Engineer: What is the target, and where does the binder sit?

Analyst: It is a transthyretin/hydroxyisourate hydrolase domain-containing protein from Pseudomonadota, possibly just one domain of it. The site spans several strands, neighboring loops and a helix.

Engineer: The target sequence is: MKSISSHVLDGVRGSDAIGLRVSAYRLAATGEKSKIVEVQTDRSGRLTIEVDPCDDDSETRYEFVFHSREYFAEHALDGLKSPIHETVIRLDLSEVETCCHVPIIMSPHTYSTWWSSSDR

The starting binder is a nanobody, numbered sequentially rather than by an antibody scheme: EVQLQASGGGLVQPGGSLRLSCAASGITVSSYKMSWYRQAPGKQREVVATISRDGKPLYQDSVEGRFTISRDMAKNTVYLQMNSLKPEDTAVYFCNALRVDEIDYDYWGQGTQVTVSS

A model of the two together, with the target as the first chain:
Amino acid sequence: MKSISSHVLDGVRGSDAIGLRVSAYRLAATGEKSKIVEVQTDRSGRLTIEVDPCDDDSETRYEFVFHSREYFAEHALDGLKSPIHETVIRLDLSEVETCCHVPIIMSPHTYSTWWSSSDR
Amino acid sequence: EVQLQASGGGLVQPGGSLRLSCAASGITVSSYKMSWYRQAPGKQREVVATISRDGKPLYQDSVEGRFTISRDMAKNTVYLQMNSLKPEDTAVYFCNALRVDEIDYDYWGQGTQVTVSS
């Protein structure tokens, strides 16, 4: 199992993005997309998703869809009708042994993301 | 003290229906984003349906059209009407209350088992 975590920040309010829906998918080399799980960020704006790499090959990718417009609409922060409907992060986990942390700060018109490995 | 009492689970045949209830005390359901989660054996817990504070429902794609989330303000209760049930819907179902405009608290109910089998 590999653990993918995130911490989502609301770039408009300067706070954790609480209750943001995130969908996780496995992309096969054929282009076939299969859903792993759907979660919401917790009271601290955090999530963790476990993926099973047992059948992965060198072309397997993972896609994480952050439903950002839905989130901002729920908070009445979608006023500029940004064409950014959702934020998608596609990862190659072949070099990740156990953990990958992918935080994101988002607003209706922009986002920033990065990664790190987790250690104790 | 906040309590979310989930009930209504059971054994049902494929194509059948169940209605889950989440009775809340210590909070007002309209002040929270209310959600139903489920956890199937060997799987991580996933969100199935949500209802926002202003009453807008959202559904996971796999249940849209079959499941309906609703709330009864007089009973302070959230429901999940589950129709056209499939074996894939077999899971423990949990209700959750999330305070989306304030820091610090979400609340969880105990689970209710739903089993869909012939």

What holds them together?

Analyst: Every structure and outcome here is computed, not measured. Binder K33, S35 and Y37 hydrogen-bond to target Q40, and K33 also reaches the G19 backbone and E74. In the binder's framework, V47 pairs backbone to backbone with target E38, while Q44 meets V37 and E50. CDR2 touches target E70, and CDR3 meets I18, R43 and H75.

Engineer: Take L98->I with D106->S, in CDR3. L98 rests against target I18, and D106 forms a salt bridge with target R43.

Analyst: That mutant is predicted to be deleterious, with no reliable placement on the target. Either the altered branching or the missing charge could be responsible. The start remains the working design.

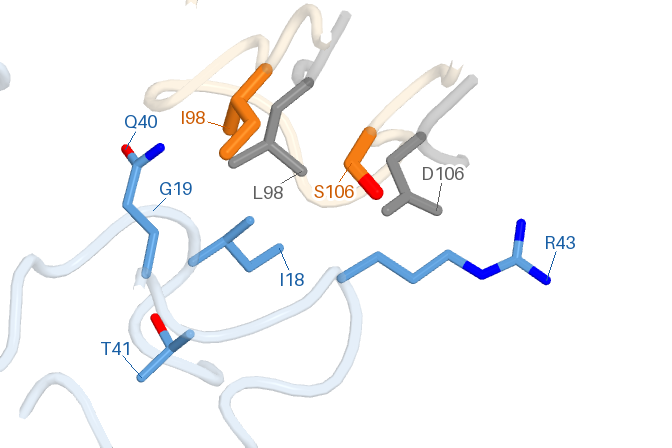
L98->I and D106->S near target I18 and R43, with old side chains gray, new ones orange and target residues blue. These views use one predicted model apiece and draw its polar contacts as dashes; the description keeps to bonds found in a majority of the models.

Engineer: What about S35->V in CDR1, where serine hydrogen-bonds to target Q40?

Analyst: A predicted loss, and the binding position becomes uncertain. Valine has no hydroxyl and is bulkier, so it probably suits the polar group around Q40 poorly.

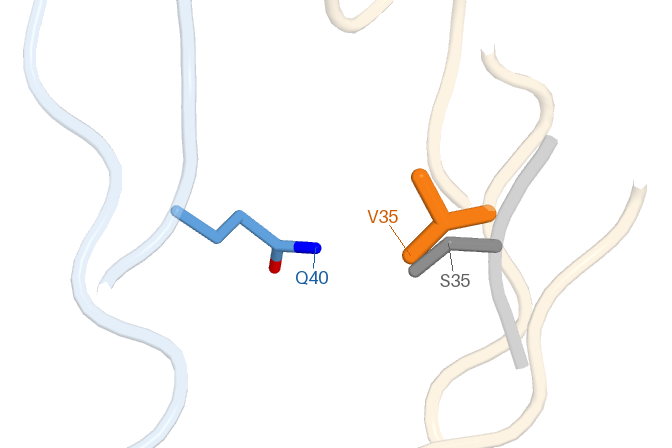
S35->V beside target Q40.

Engineer: How about L58->A with I103->S? L58 in CDR2 leans on target E70, and I103 in CDR3 has no consistent contact.

Analyst: A large predicted gain, making this the working design. A58 lies against target R21, and S103 brushes I18 and R43. Binder S52 now meets target E74, and binder E46 forms a salt bridge with target K35, though binder R38 brings a like charge close. Trimming leucine may let the surfaces settle together, but neither swap is isolated.

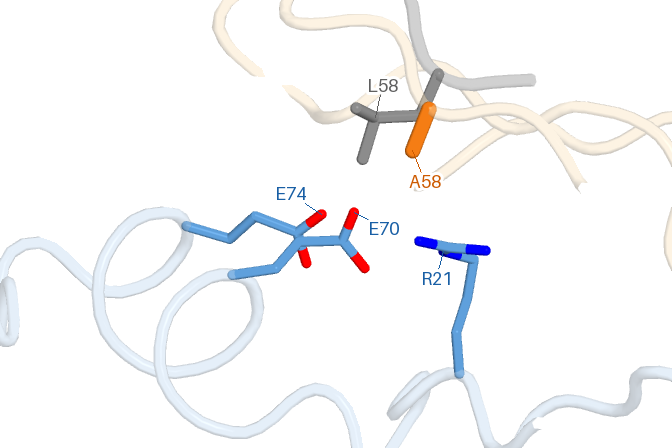
L58->A with target R21, E70 and E74.

Engineer: Consider S35->Q, R53->N and D101->Q. S35 bonds to target Q40, R53 in CDR2 grazes target E74 and H75, and D101 in CDR3 grazes target R13.

Analyst: Together they are predicted to be strongly deleterious, leaving no dependable arrangement. Glutamine may be too long for position 35, though the other swaps could contribute.

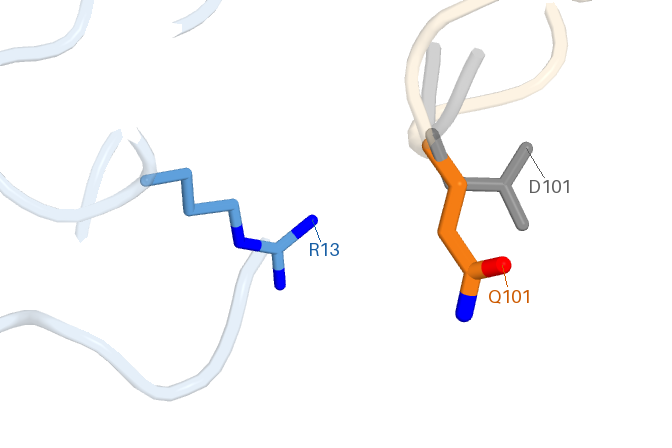
D101->Q with target R13.

Engineer: And E102->G? That CDR3 glutamate only skims target I18.

Analyst: It is predicted to be neutral, so the working design stands. G102 makes no lasting contact, while binder D104 gains a backbone hydrogen bond to target R43. The glutamate side chain seems dispensable.

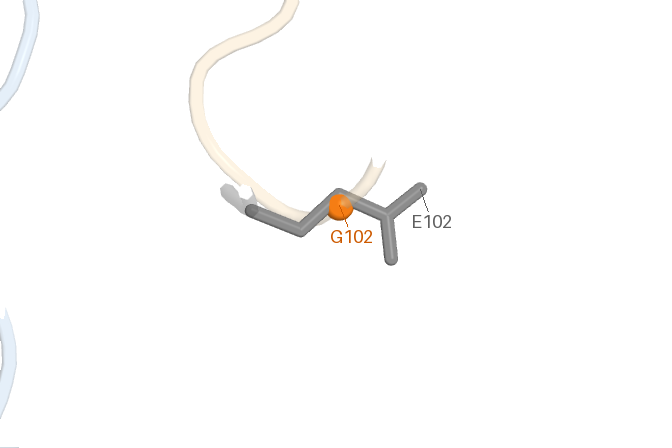
E102->G, with no target residue close enough to draw.

Engineer: What does V100->L do? This CDR3 valine sits against target I18 and H75.

Analyst: It is probably a predicted loss, and is not kept. Leucine touches the same residues, and binder D104 gains the backbone bond to target R43, so the contacts don't explain a decline.

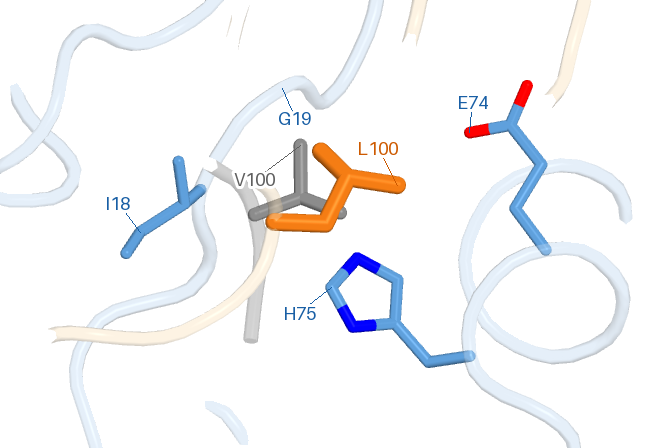
V100->L with target I18 and H75.

Engineer: Take Y105->P, where the CDR3 tyrosine lightly touches target R43.

Analyst: The predicted loss is large, and the binder finds no clear seat. Proline removes both the aromatic ring and the backbone NH, and restricts the backbone, so it may distort the loop.

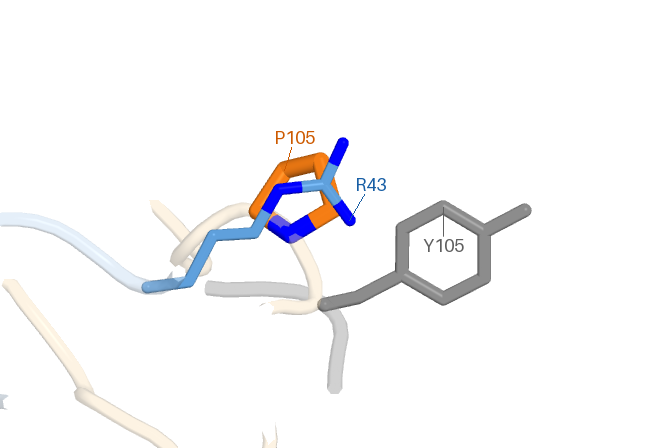
Y105->P laid onto the earlier design's pose, beside target R43.

Engineer: What about S35->L, L98->R and Y105->N? S35 bonds to target Q40, L98 lies against target I18 and R43, and Y105 brushes R43.

Analyst: This mutant is predicted to be severely deleterious, with the complex unresolved. Leucine cannot make serine's side-chain bond, and arginine would put positive charge near target R43. Any of the swaps might be the cause.

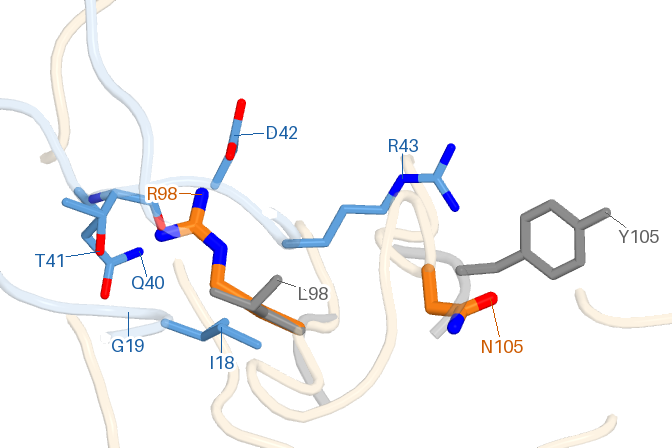
L98->R and Y105->N laid onto the earlier design's pose, near target I18 and R43.

Engineer: And L98->S alone, at that same contact with target I18 and R43?

Analyst: Another large predicted loss, without a trustworthy pose. Small, polar serine probably cannot cover I18 and the hydrocarbon stretch of R43 as leucine does.

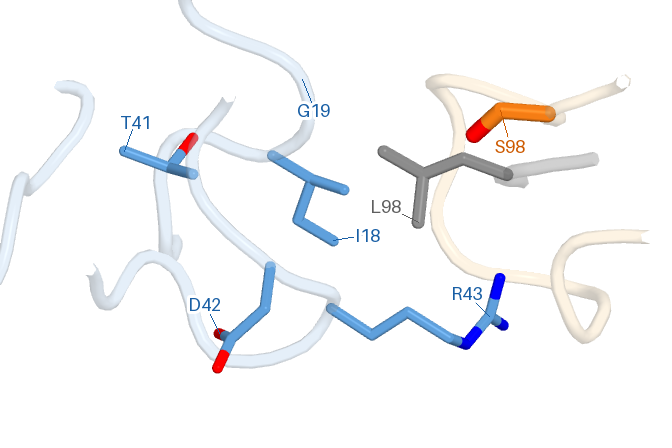
L98->S near target I18 and R43.

Engineer: How does T50->Y fare? This CDR2 threonine just reaches target R21 and Q40.

Analyst: It is predicted to be strongly deleterious, and no convincing complex forms. A light contact need not mean spare room, and the ring may crowd the neighborhood of Q40.

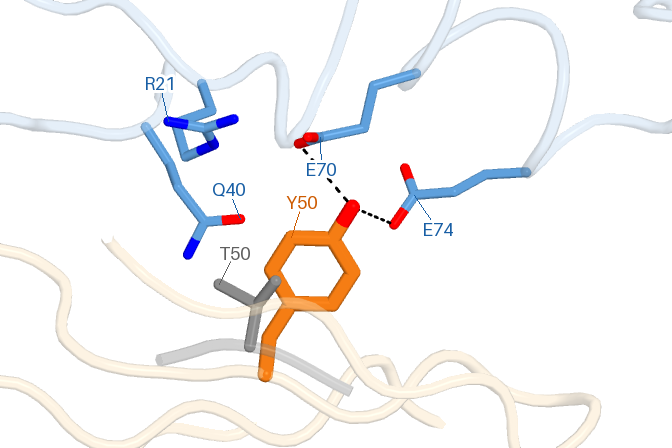
T50->Y among target R21, Q40, E70 and E74.

Engineer: Suppose V100->L comes with E102->G. V100 meets target I18 and H75, and E102 skims I18.

Analyst: The pair is predicted to be neutral and is not adopted. L100 keeps both partners and G102 still skims I18, so the interface changes little.

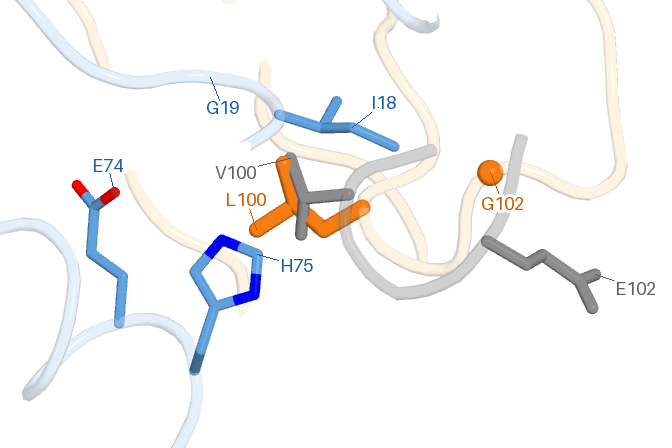
V100->L and E102->G near target I18 and H75.

Engineer: And V100->L with D104->E? Besides valine's contacts with target I18 and H75, there is D104 in CDR3 grazing target R43.

Analyst: That brings a large predicted loss, with the placement in doubt. Both swaps are conservative, and the contacts offer no explanation. Perhaps this loop cannot accommodate both longer side chains as it stands.

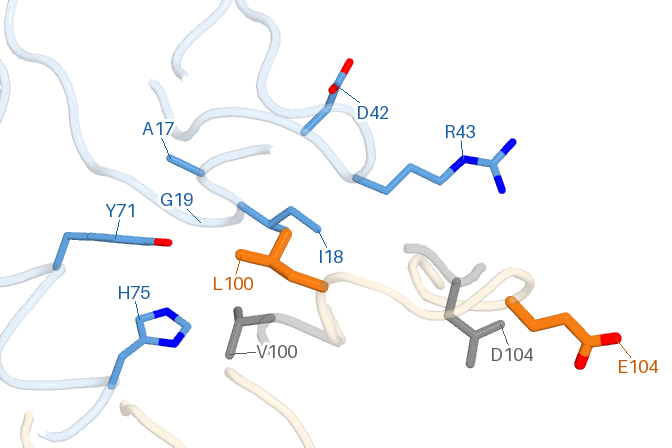
V100->L and D104->E laid onto the earlier design's pose, near target I18, R43 and H75.

Engineer: Consider K33->H, R99->V and Y105->Q. K33 in CDR1 hydrogen-bonds to target Q40 and the G19 backbone, and forms a salt bridge with E74. In CDR3, R99 brushes target I18 and Y105 brushes target R43.

Analyst: The combination is predicted to be highly deleterious. H33 keeps only the Q40 bond, while V99 and Q105 retain the light contacts. Binder Y37 presses against target Q40, but binder V47 loses its contact there and A58 leaves target R21. Histidine is shorter than lysine and mostly uncharged, which makes it a likely but unproven cause.

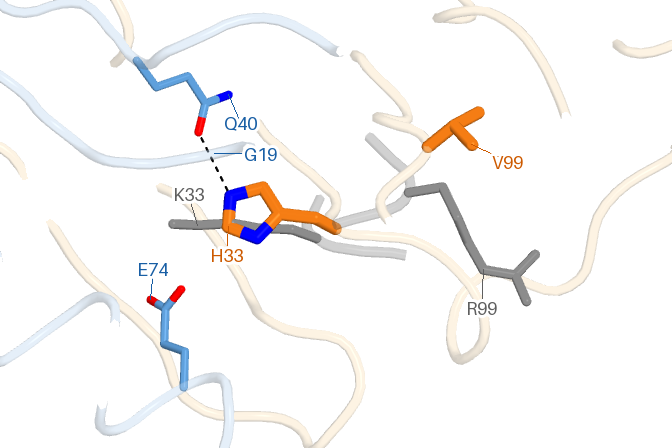
K33->H and R99->V with target G19, Q40 and E74.

Engineer: What about T50->D with A58->R? T50 grazes target R21 and Q40, and A58 rests on R21.

Analyst: The predicted loss is steep, and the binder has no settled orientation. Arginine could repel target R21, or aspartate could be unfavorable near the acidic E70 and E74. This mutant cannot separate those possibilities.

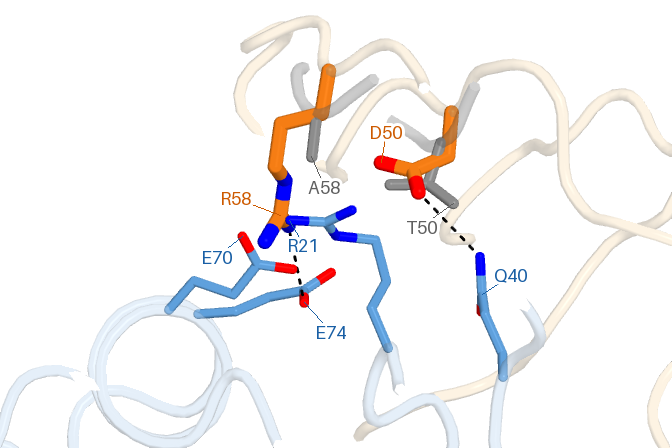
T50->D and A58->R among target R21, Q40, E70 and E74.

Engineer: Take S35->D with S52->N. S35 bonds to target Q40, and S52 in CDR2 sits against target E74.

Analyst: They are predicted to be strongly deleterious, again without a credible pose. Both serines may occupy tight spaces, and aspartate adds a charge that could be costly to bury.

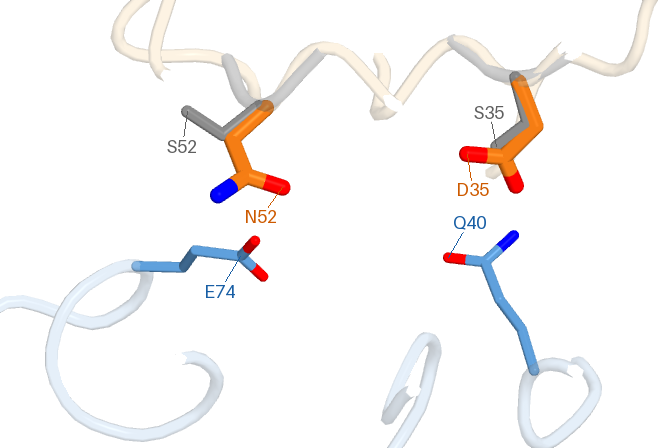
S35->D and S52->N laid onto the earlier design's pose, with target Q40 and E74.

Engineer: How about V100->L, E102->G and D104->E together? V100 meets target I18 and H75, E102 skims I18, and D104 grazes target R43.

Analyst: This is predicted to be beneficial, and all three enter the working design. L100 keeps its partners, the backbones of G102 and E104 hydrogen-bond to target R43, and binder R53 bonds to the backbone of target E74. The same mutant without glycine was a large predicted loss, so glycine's flexibility may let the loop accommodate the longer side chains.

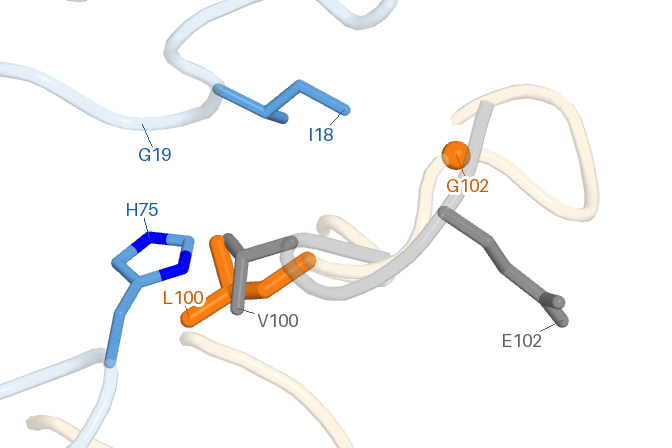
V100->L and E102->G with target I18, G19 and H75.

Engineer: And R53->N, now that the arginine bonds to the backbone of target E74?

Analyst: A predicted gain, and it is carried forward. N53 has no persistent target contact and binder L100 leaves target I18, but binder K33 adds a salt bridge with target E70. Removing a nearby positive charge may favor lysine's access to the acidic helix. This swap also appeared in a deleterious mutant, so a combination's outcome need not describe each member.

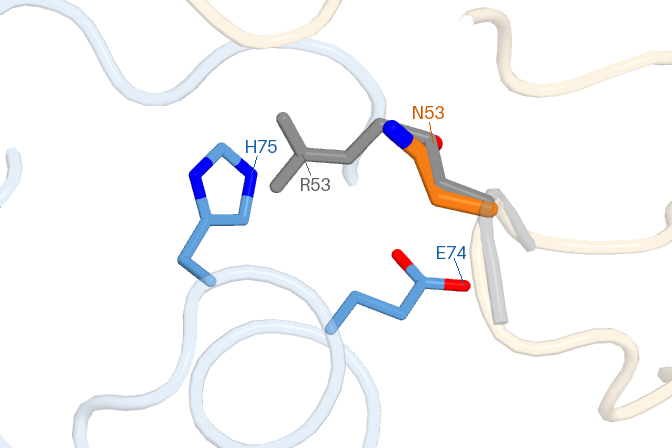
R53->N near target E74 and H75.

Engineer: What does A58->W do, where alanine rests on target R21?

Analyst: It is predicted to be neutral, leaving the working design unchanged. W58 contacts target R21 and E38, and binder L100 regains target I18. The salt bridges from binder K33 to target E70 and binder E46 to target K35 disappear, as does binder R38's like-charge approach to K35. These changes may cancel out, and position 58 evidently can take bulk.

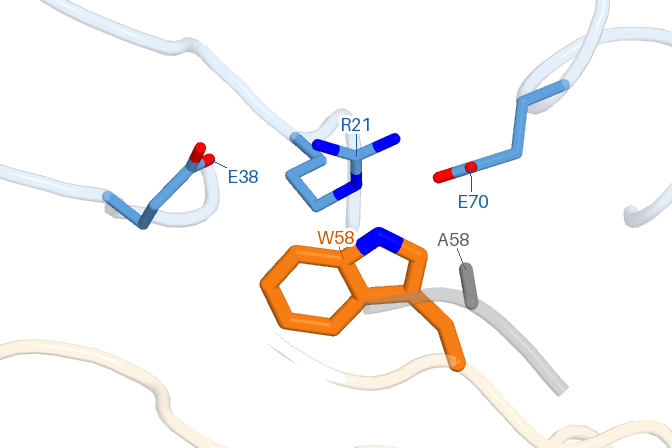
A58->W with target R21, E38 and E70.

Engineer: Which design is best overall?

Analyst: The one carrying R53->N, L58->A, V100->L, E102->G, I103->S and D104->E. It is a large predicted gain over the start, with a confidently modelled interface, though real binding is unknown.

Its sequence is: EVQLQASGGGLVQPGGSLRLSCAASGITVSSYKMSWYRQAPGKQREVVATISNDGKPAYQDSVEGRFTISRDMAKNTVYLQMNSLKPEDTAVYFCNALRLDGSEYDYWGQGTQVTVSS

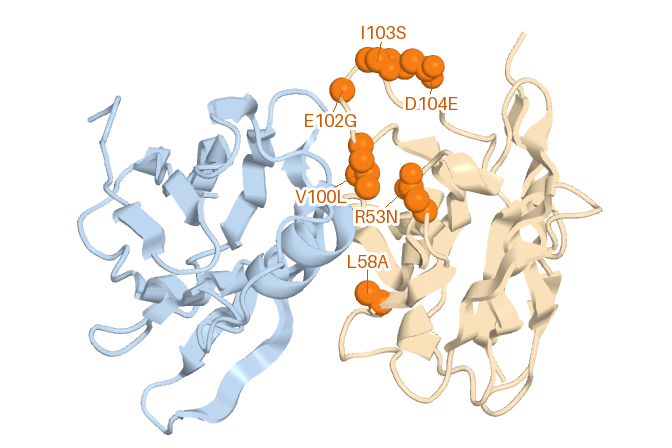
The final complex, with the target pale blue, the binder pale orange and side chains that differ from the start as orange spheres.

Engineer: So what does this target want from a binder?

Analyst: The predictions favor a polar cluster around target Q40, made of binder K33, S35 and Y37, with the long, positive lysine also reaching E70 and E74. Along the target's strands, they retain binder V47 pairing with E38, Q44 at V37 and E50, acidic E46 at K35, and Y59 through S62 against R21, Y25, K35 and E38, though none of these was varied.

In CDR3 they favor leucines at 98 and 100 against target I18 and H75, with Y105 and the backbones of G102 and E104 holding target R43. L100 and E104 are favored together only alongside G102. In CDR2 they favor small residues at 50 and 52, asparagine over arginine at 53, and alanine or tryptophan at 58.

They argue against replacing S35, since every mutant that does so is a predicted loss, and against serine at 98, tyrosine at 50 and proline at 105. More tentatively, they discourage shortening K33 or placing arginine beside target R21 or R43.